The target is a DUF2694 family protein from Mycobacteriaceae, possibly a single domain of it.

Target sequence: MTEAHRAVHPSGTILWQSGRGGLMEAMQVTEGAFTQFADAEELAEAIQLTADVSFLKAAMQVRAELLSGHTPPSSKMATRDDLAEAERKLRNHGRSN

Starting antibody Fv, with heavy (HC) and light (LC) chains each numbered sequentially: VH: QVQLVQSGAEVKKPGSSVKVSCKASGGSLSILGASWVRQAPGQGLEWMGWILPVLGRTNYAQKFQGRVIITADESSNTAYMELNSLKSEDTAVYYCAKRGRSYDDGSYLSASLGFDIWGQGTMVTVSS VL: DIVLTQTPLSLPVSLGDQASISCRSSQSVDDNDFISGLHWYLQKPGQSPKLLIYKISNRASGVPDRFSGSGSGTDFTLKISRVEAEDLGVYFCSQSQLGFTQTFGAGTKLELK

This is the structural model for those sequences.
Amino acid sequence: MTEAHRAVHPSGTILWQSGRGGLMEAMQVTEGAFTQFADAEELAEAIQLTADVSFLKAAMQVRAELLSGHTPPSSKMATRDDLAEAERKLRNHGRSN
Amino acid sequence: QVQLVQSGAEVKKPGSSVKVSCKASGGSLSILGASWVRQAPGQGLEWMGWILPVLGRTNYAQKFQGRVIITADESSNTAYMELNSLKSEDTAVYYCAKRGRSYDDGSYLSASLGFDIWGQGTMVTVSS
Amino acid sequence: DIVLTQTPLSLPVSLGDQASISCRSSQSVDDNDFISGLHWYLQKPGQSPKLLIYKISNRASGVPDRFSGSGSGTDFTLKISRVEAEDLGVYFCSQSQLGFTQTFGAGTKLELK
Repeated sequence: MTEAHRAVHPSGTILWQSGRGGLMEAMQVTEGAFTQFADAEELAEAIQLTADVSFLKAAMQVRAELLSGHTPPSSKMATRDDLAEAERKLRNHGRSN
Repeated sequence: QVQLVQSGAEVKKPGSSVKVSCKASGGSLSILGASWVRQAPGQGLEWMGWILPVLGRTNYAQKFQGRVIITADESSNTAYMELNSLKSEDTAVYYCAKRGRSYDDGSYLSASLGFDIWGQGTMVTVSS
Repeated sequence: DIVLTQTPLSLPVSLGDQASISCRSSQSVDDNDFISGLHWYLQKPGQSPKLLIYKISNRASGVPDRFSGSGSGTDFTLKISRVEAEDLGVYFCSQSQLGFTQTFGAGTKLELK
């Protein structure tokens, strides 16, 4: 079994799972999401941010395999910096400033 | 309560295309998603694909890959299924449906759930 | 891909009988898993399918308690304790799986003798 690439929103109410190459495998949104987020637009953003981290984790697996096989990744392929930025956005989602 | 209302019956010639609509009320298709399932006369149910509009992403059953296009218009809360290159074996009732929720574990939306709300179905007849 | 095998394909009954319908899956189901689940639908003539049981044993809203689902692993059963006229129709099992897909069994027609 290949590793599942999961991300969870800081609220604990949204989970996304991607397979190899970023294929959509599963998601869960709990009813707690409707008390955590002010409206449908905020919930949609939370789902997008959570899915983005999951997809990027899956992309990093492919990137690592290319490097270990001595094949340079394409310049269009996501990088670890892209993942780090997505993770930062997800961690900070819904916080008051 | 979510409701799904589909466009009316269609009669088509082989080789043409059909586009069926599914309008939701009582909930947002953007986050609920929409699946399409068909049933040939006297036959069982066959999943065709789905869309999650918030992500703009689709999955299609392999059988329909290359012939089916599922889209959504978020402003009208409507999903569409277009099937191209119609053949007589595409004669069927086409349903839209959404995944339900689980009261046991508090899940509102999960890949593991069945379809709790279905549209009324749209008969598509393909005949020469 | 998952294959669901329903038995029997046709089930003649008298009103008041107990009925039992089997669904066997080529891939195991875990009811604690958010990825997969096993479900039952009833389709009455001329109507859309209606969800009866989700995730093996949970009755959907409005479904009478004469309907029960059970099973684990690859073997699942739907039981109707006392068949009523409104229960006649075709019963489908379905399995949700990775990629947000659903597979359906071929159906079991519950009909009067």

All structures and binding changes here come from computational prediction, not from measurement.

Trial 1 makes the replacements LC L98I/F100G in CDR-L3. Leu98 rests against target Glu25, while Phe100 lies along the target strand from Met24 to Met27. The pair is predicted to impair binding severely, and no reliable pose emerges. Losing the broad aromatic ring is a plausible cause, though the two replacements cannot be separated.

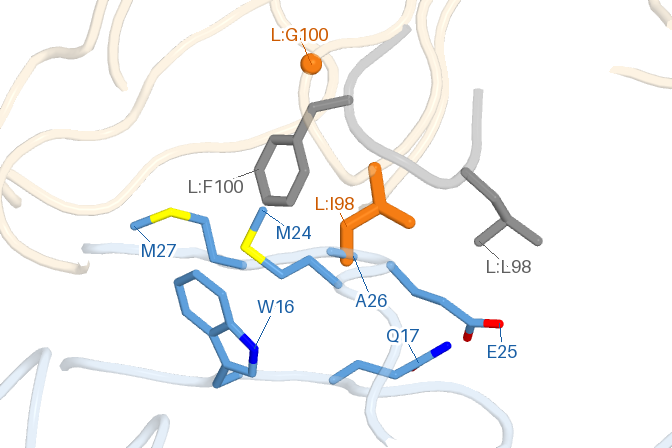
LC L98I/F100G overlaid on the earlier pose near target Met24 to Met27, with old side chains gray, new ones orange and target residues blue. These views use one predicted model apiece and draw its polar contacts as dashes; the text counts only contacts that most of the models share.

Trial 2 tries HC L52D/G106V. Leu52 in CDR-H2 packs against target Trp16, and Gly106 in CDR-H3 forms a backbone hydrogen bond with target Glu31. The variant ranks far lower than the parent sequence and cannot be placed with confidence. Burying a carboxylate beside tryptophan could be costly, as could forcing a branched residue into a glycine's backbone shape.

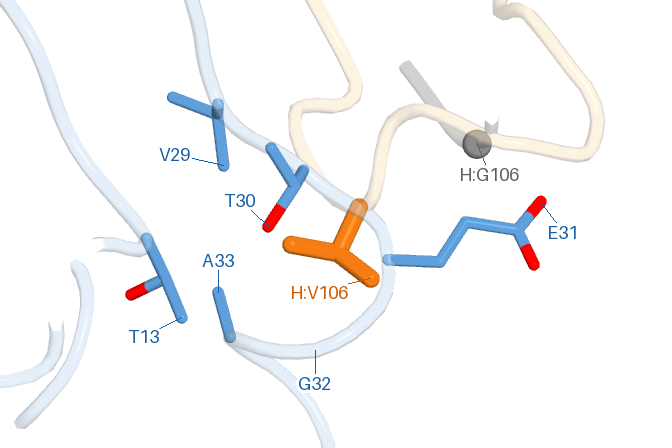
HC G106V overlaid on the earlier pose, beside target Val29 to Ala33.

Trial 3 is HC L109Y in CDR-H3, where leucine touches target Met27 and pairs its backbone with Val29. Predicted binding is essentially unchanged. Tyrosine keeps both interactions, while HC Ser110 gains contact with target Gln28 and HC Arg57 loses target Phe55. The larger ring seems to fit without adding anything, and the leucine stays.

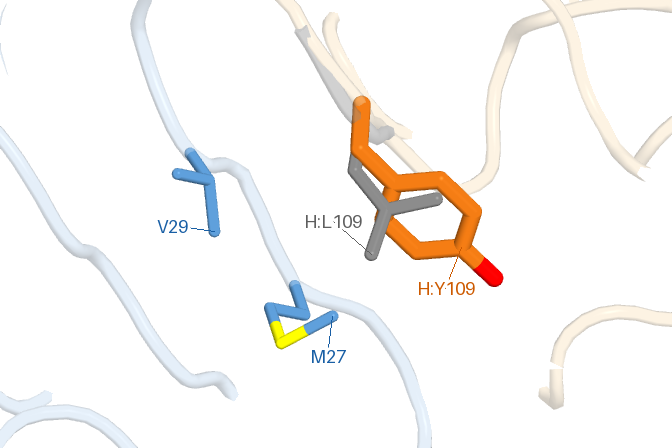
HC L109Y with target Met27 and Val29.

Trial 4 combines HC R101Y with LC F34Y. Arg101 in CDR-H3 forms a salt bridge with target Glu31, and Phe34 in CDR-L1 covers target Arg6, Leu15, Ala26 and Gln28. This scores far below the parent sequence, with no dependable pose. Tyrosine cannot supply the charge for that bridge, and the extra LC hydroxyl may be hard to bury, so either could be responsible.

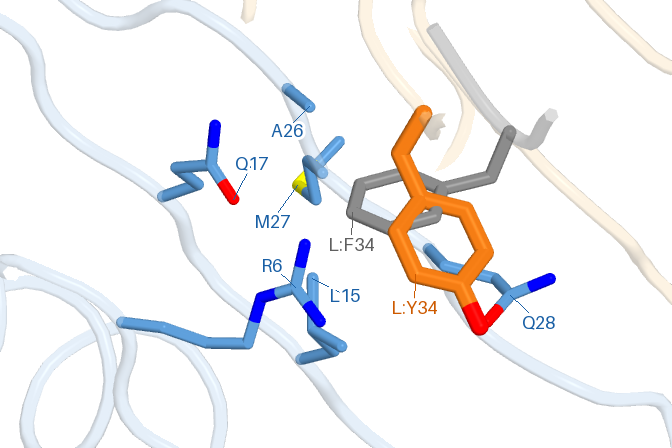
LC F34Y among target Arg6, Leu15, Ala26 and Gln28.

Trial 5 introduces HC A111F. This CDR-H3 alanine sits against target Ala26 and hydrogen bonds to Met27, backbone to backbone. The replacement is computed to be strongly unfavorable, leaving the pose uncertain. Where two backbones approach so closely, there is probably no room for a phenyl ring.

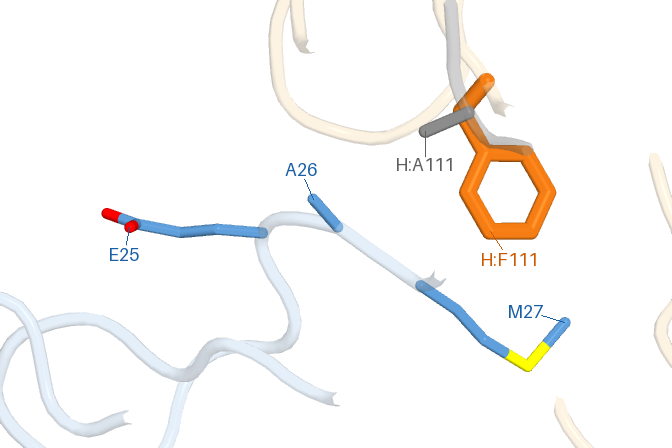
HC A111F beside target Glu25, Ala26 and Met27.

Trial 6 tests HC L55Y in CDR-H2. The leucine nestles between target Trp16, on a strand, and Gln48 and Ala51, on a helix. The modelled interface deteriorates sharply, and no trustworthy pose remains. A compact aliphatic side chain likely suits this recess better than a long, rigid ring with a polar tip.

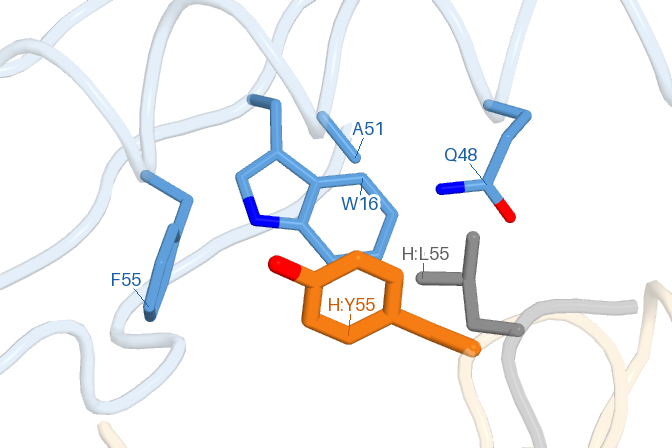
HC L55Y with target Trp16, Gln48, Ala51 and Phe55.

Trial 7 makes HC A111T, again at the alanine touching target Ala26 and the Met27 backbone. It is predicted to improve binding. Threonine keeps both interactions and adds a side-chain hydrogen bond to the Met27 backbone. Elsewhere, HC Ile31 reaches target Ala40 and LC Phe34 reaches Met27. Unlike phenylalanine, threonine appears small enough to fit, and its hydroxyl finds a partner. This becomes the parent sequence.

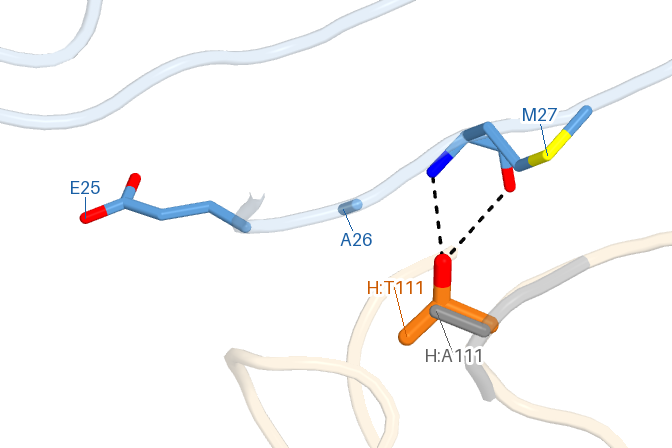
HC A111T beside target Glu25, Ala26 and Met27.

Trial 8 is HC Y108I in CDR-H3. The tyrosine leans on target Glu31 and Phe34, with a backbone hydrogen bond to Val29. The variant ranks lower. Isoleucine retains these interactions and also touches Val29 and Thr30. HC Leu109 gains packing with target Val29, but LC Phe100 loses target Trp16. That loss, or the missing aromatic surface beside target Phe34, may outweigh the added contacts.

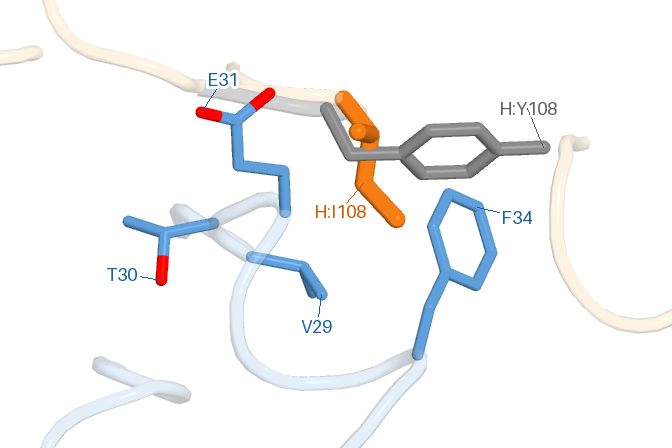
HC Y108I with target Val29, Thr30, Glu31 and Phe34.

Trial 9 pairs HC I31L/D105E. Ile31 in CDR-H1 lies against the target helix at Ala40, Leu43 and Ala44, whereas Asp105 in CDR-H3 only grazes target Gln28. The variant scores about level with the parent sequence. Leucine covers the same patch, and glutamate makes no lasting target contact. Both replacements preserve the chemistry, which may explain the indifference, and neither is kept.

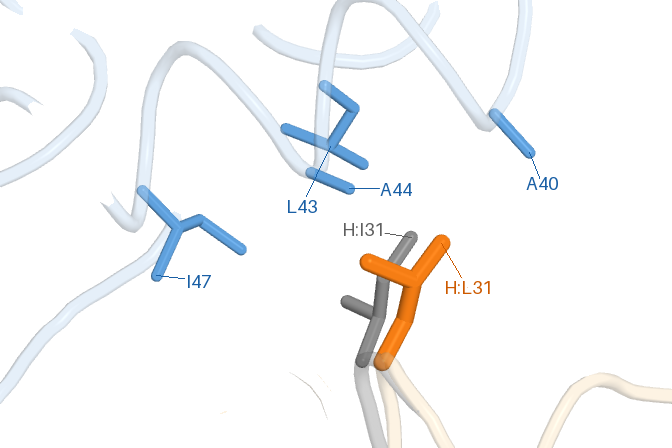
HC I31L against target Ala40, Leu43, Ala44 and Ile47.

Trial 10 brings in HC V54R, at a CDR-H2 valine that contacts target Ala44. The modelled interface improves. Arginine still touches Ala44, extends to Gln48 and forms a salt bridge with Glu41. Its long aliphatic stem can probably do valine's job while the charged tip reaches an acidic part of the helix. The parent sequence now carries HC V54R/A111T.

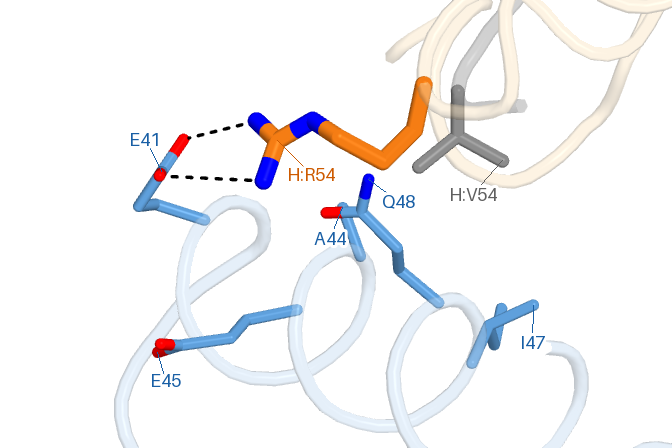
HC V54R along the target helix bearing Glu41, Ala44, Glu45 and Gln48.

Trial 11 revisits HC L109Y on this updated parent sequence, where leucine still touches target Met27 and bonds to the Val29 backbone. This time it is predicted to impair binding. Tyrosine again preserves the local interactions, and HC Leu52 gains target Met27, but HC Arg54 loses target Gln48. The ring may nudge CDR-H2 in a way that matters more with arginine there. A replacement that is neutral in one background need not stay neutral in another.

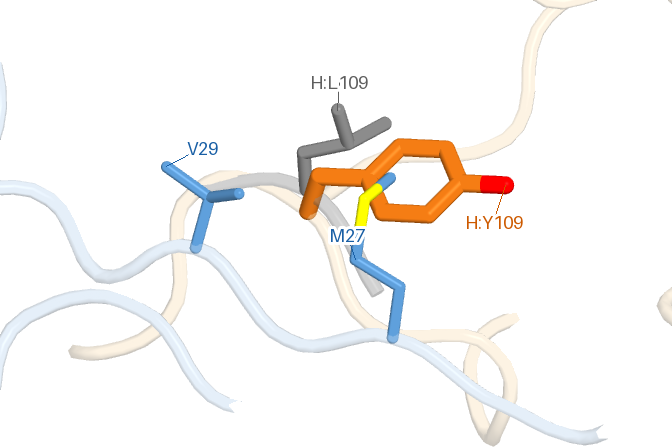
HC L109Y in the updated background, with target Met27 and Val29.

Trial 12 makes LC Q97G, at a CDR-L3 glutamine with no persistent target contact. The replacement is computed to be unfavorable. Glycine just brushes target Glu25 and HC Leu52 gains Met27, while HC Ile31, Arg54 and Ser110 lose target Ala44, Gln48 and Gln28, respectively. The local contacts do not explain this, though a looser loop might shift how the whole Fv sits.

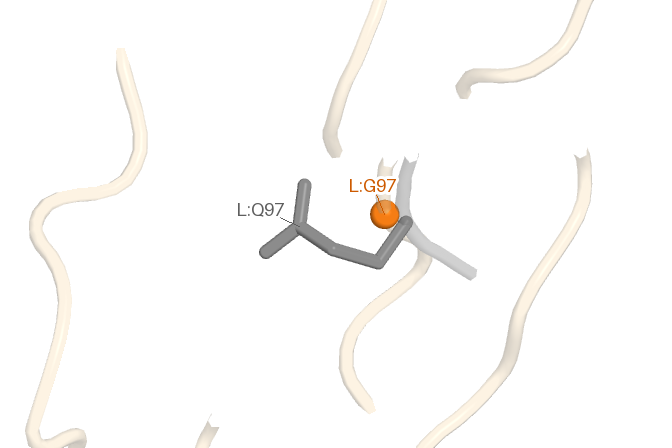
LC Q97G, with no target residue near enough to be drawn.

Trial 13 tests HC L52H/S107G. Leu52 packs against target Trp16, and Ser107 in CDR-H3 hydrogen bonds to target Gln28. The pair scores above the parent sequence and is carried forward. Histidine stays on Trp16, while glycine gives up the hydrogen bond and only skims Glu31. HC Leu32 now meets target Val29, and HC Arg101 meets target Phe34. Meanwhile, HC Gly106 and Tyr108 lose their backbone bonds to the target, and Tyr108 leaves Phe34. Histidine's ring may suit the tryptophan, or glycine may let CDR-H3 settle differently, but neither can be credited alone.

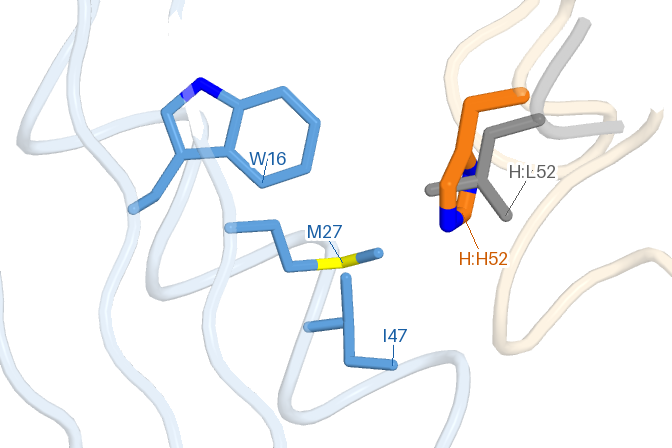
HC L52H with target Trp16, Met27 and Ile47.

Trial 14 is HC L32S, at the CDR-H1 leucine that now touches target Val29. It ranks far lower and yields no convincing pose. Small, polar serine probably cannot maintain that hydrophobic contact, and it may also leave the loop less well supported.

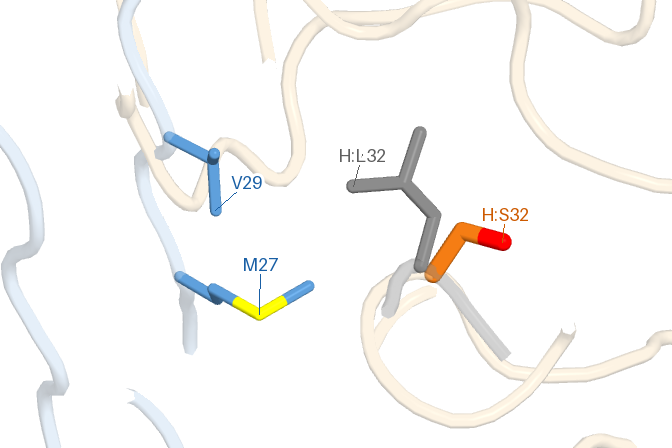
HC L32S overlaid on the earlier pose, near target Met27 and Val29.

Trial 15 tries LC F100W. The phenylalanine spans target Trp16 and the stretch from Met24 to Met27. Tryptophan is predicted to impair binding greatly, and the pose is no longer reliable. Its larger ring system may overfill a site that already fits phenylalanine closely.

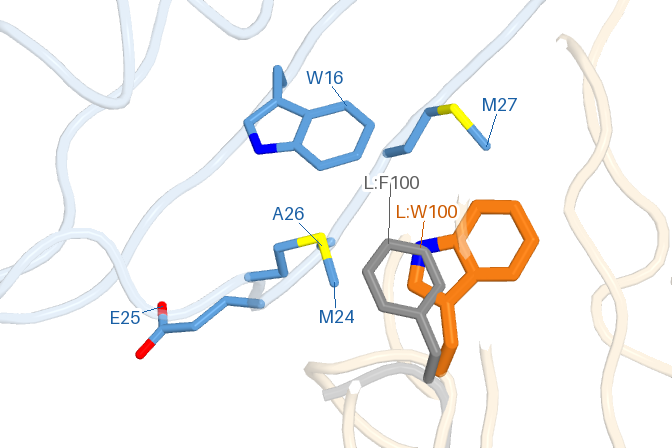
LC F100W overlaid on the earlier pose, with target Trp16 and Met24 to Met27.

The best design overall comes from trial 13 and carries HC L52H/V54R/S107G/A111T, with the LC unchanged. It ranks far higher than the start, and its interface is predicted with confidence.

Final sequence: VH: QVQLVQSGAEVKKPGSSVKVSCKASGGSLSILGASWVRQAPGQGLEWMGWIHPRLGRTNYAQKFQGRVIITADESSNTAYMELNSLKSEDTAVYYCAKRGRSYDDGGYLSTSLGFDIWGQGTMVTVSS VL: DIVLTQTPLSLPVSLGDQASISCRSSQSVDDNDFISGLHWYLQKPGQSPKLLIYKISNRASGVPDRFSGSGSGTDFTLKISRVEAEDLGVYFCSQSQLGFTQTFGAGTKLELK

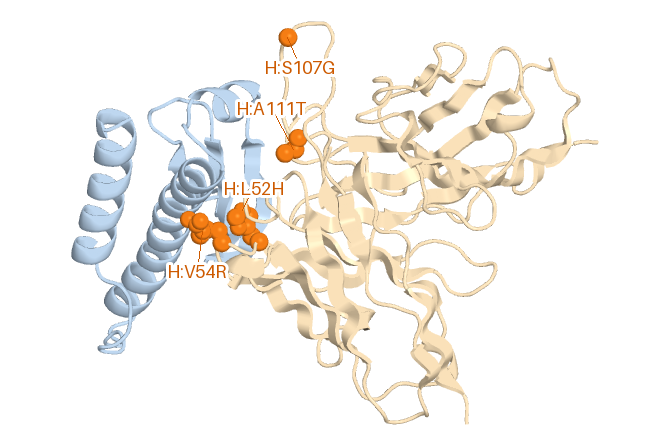
The whole final complex, with the target pale blue, the binder pale orange and side chains that differ from the start as orange spheres.

For this target, the predictions favor closely fitted, largely hydrophobic cover over Trp16 and the strand residues from Met24 to Val29. In the final model, LC Phe100 and Phe34 and HC Trp50 and His52 provide the rings, with HC Leu32 and Leu55 adding aliphatic packing. LC Gly99 and HC Asn59 hydrogen bond to the target backbone. Small, polar threonine is preferred at HC 111, although its bonds to Met27 are not evident in the final model.

On the helical side, the predictions favor an aliphatic residue at HC 31 over target Ala40, Leu43 and Ala44, and arginines at HC 54 and 101 facing target Glu41 and Glu31. They argue against larger rings at HC 55, HC 111 and LC 100, serine at HC 32, isoleucine at HC 108 and glycine at LC 97. Tyrosine at HC 109 is neutral at best.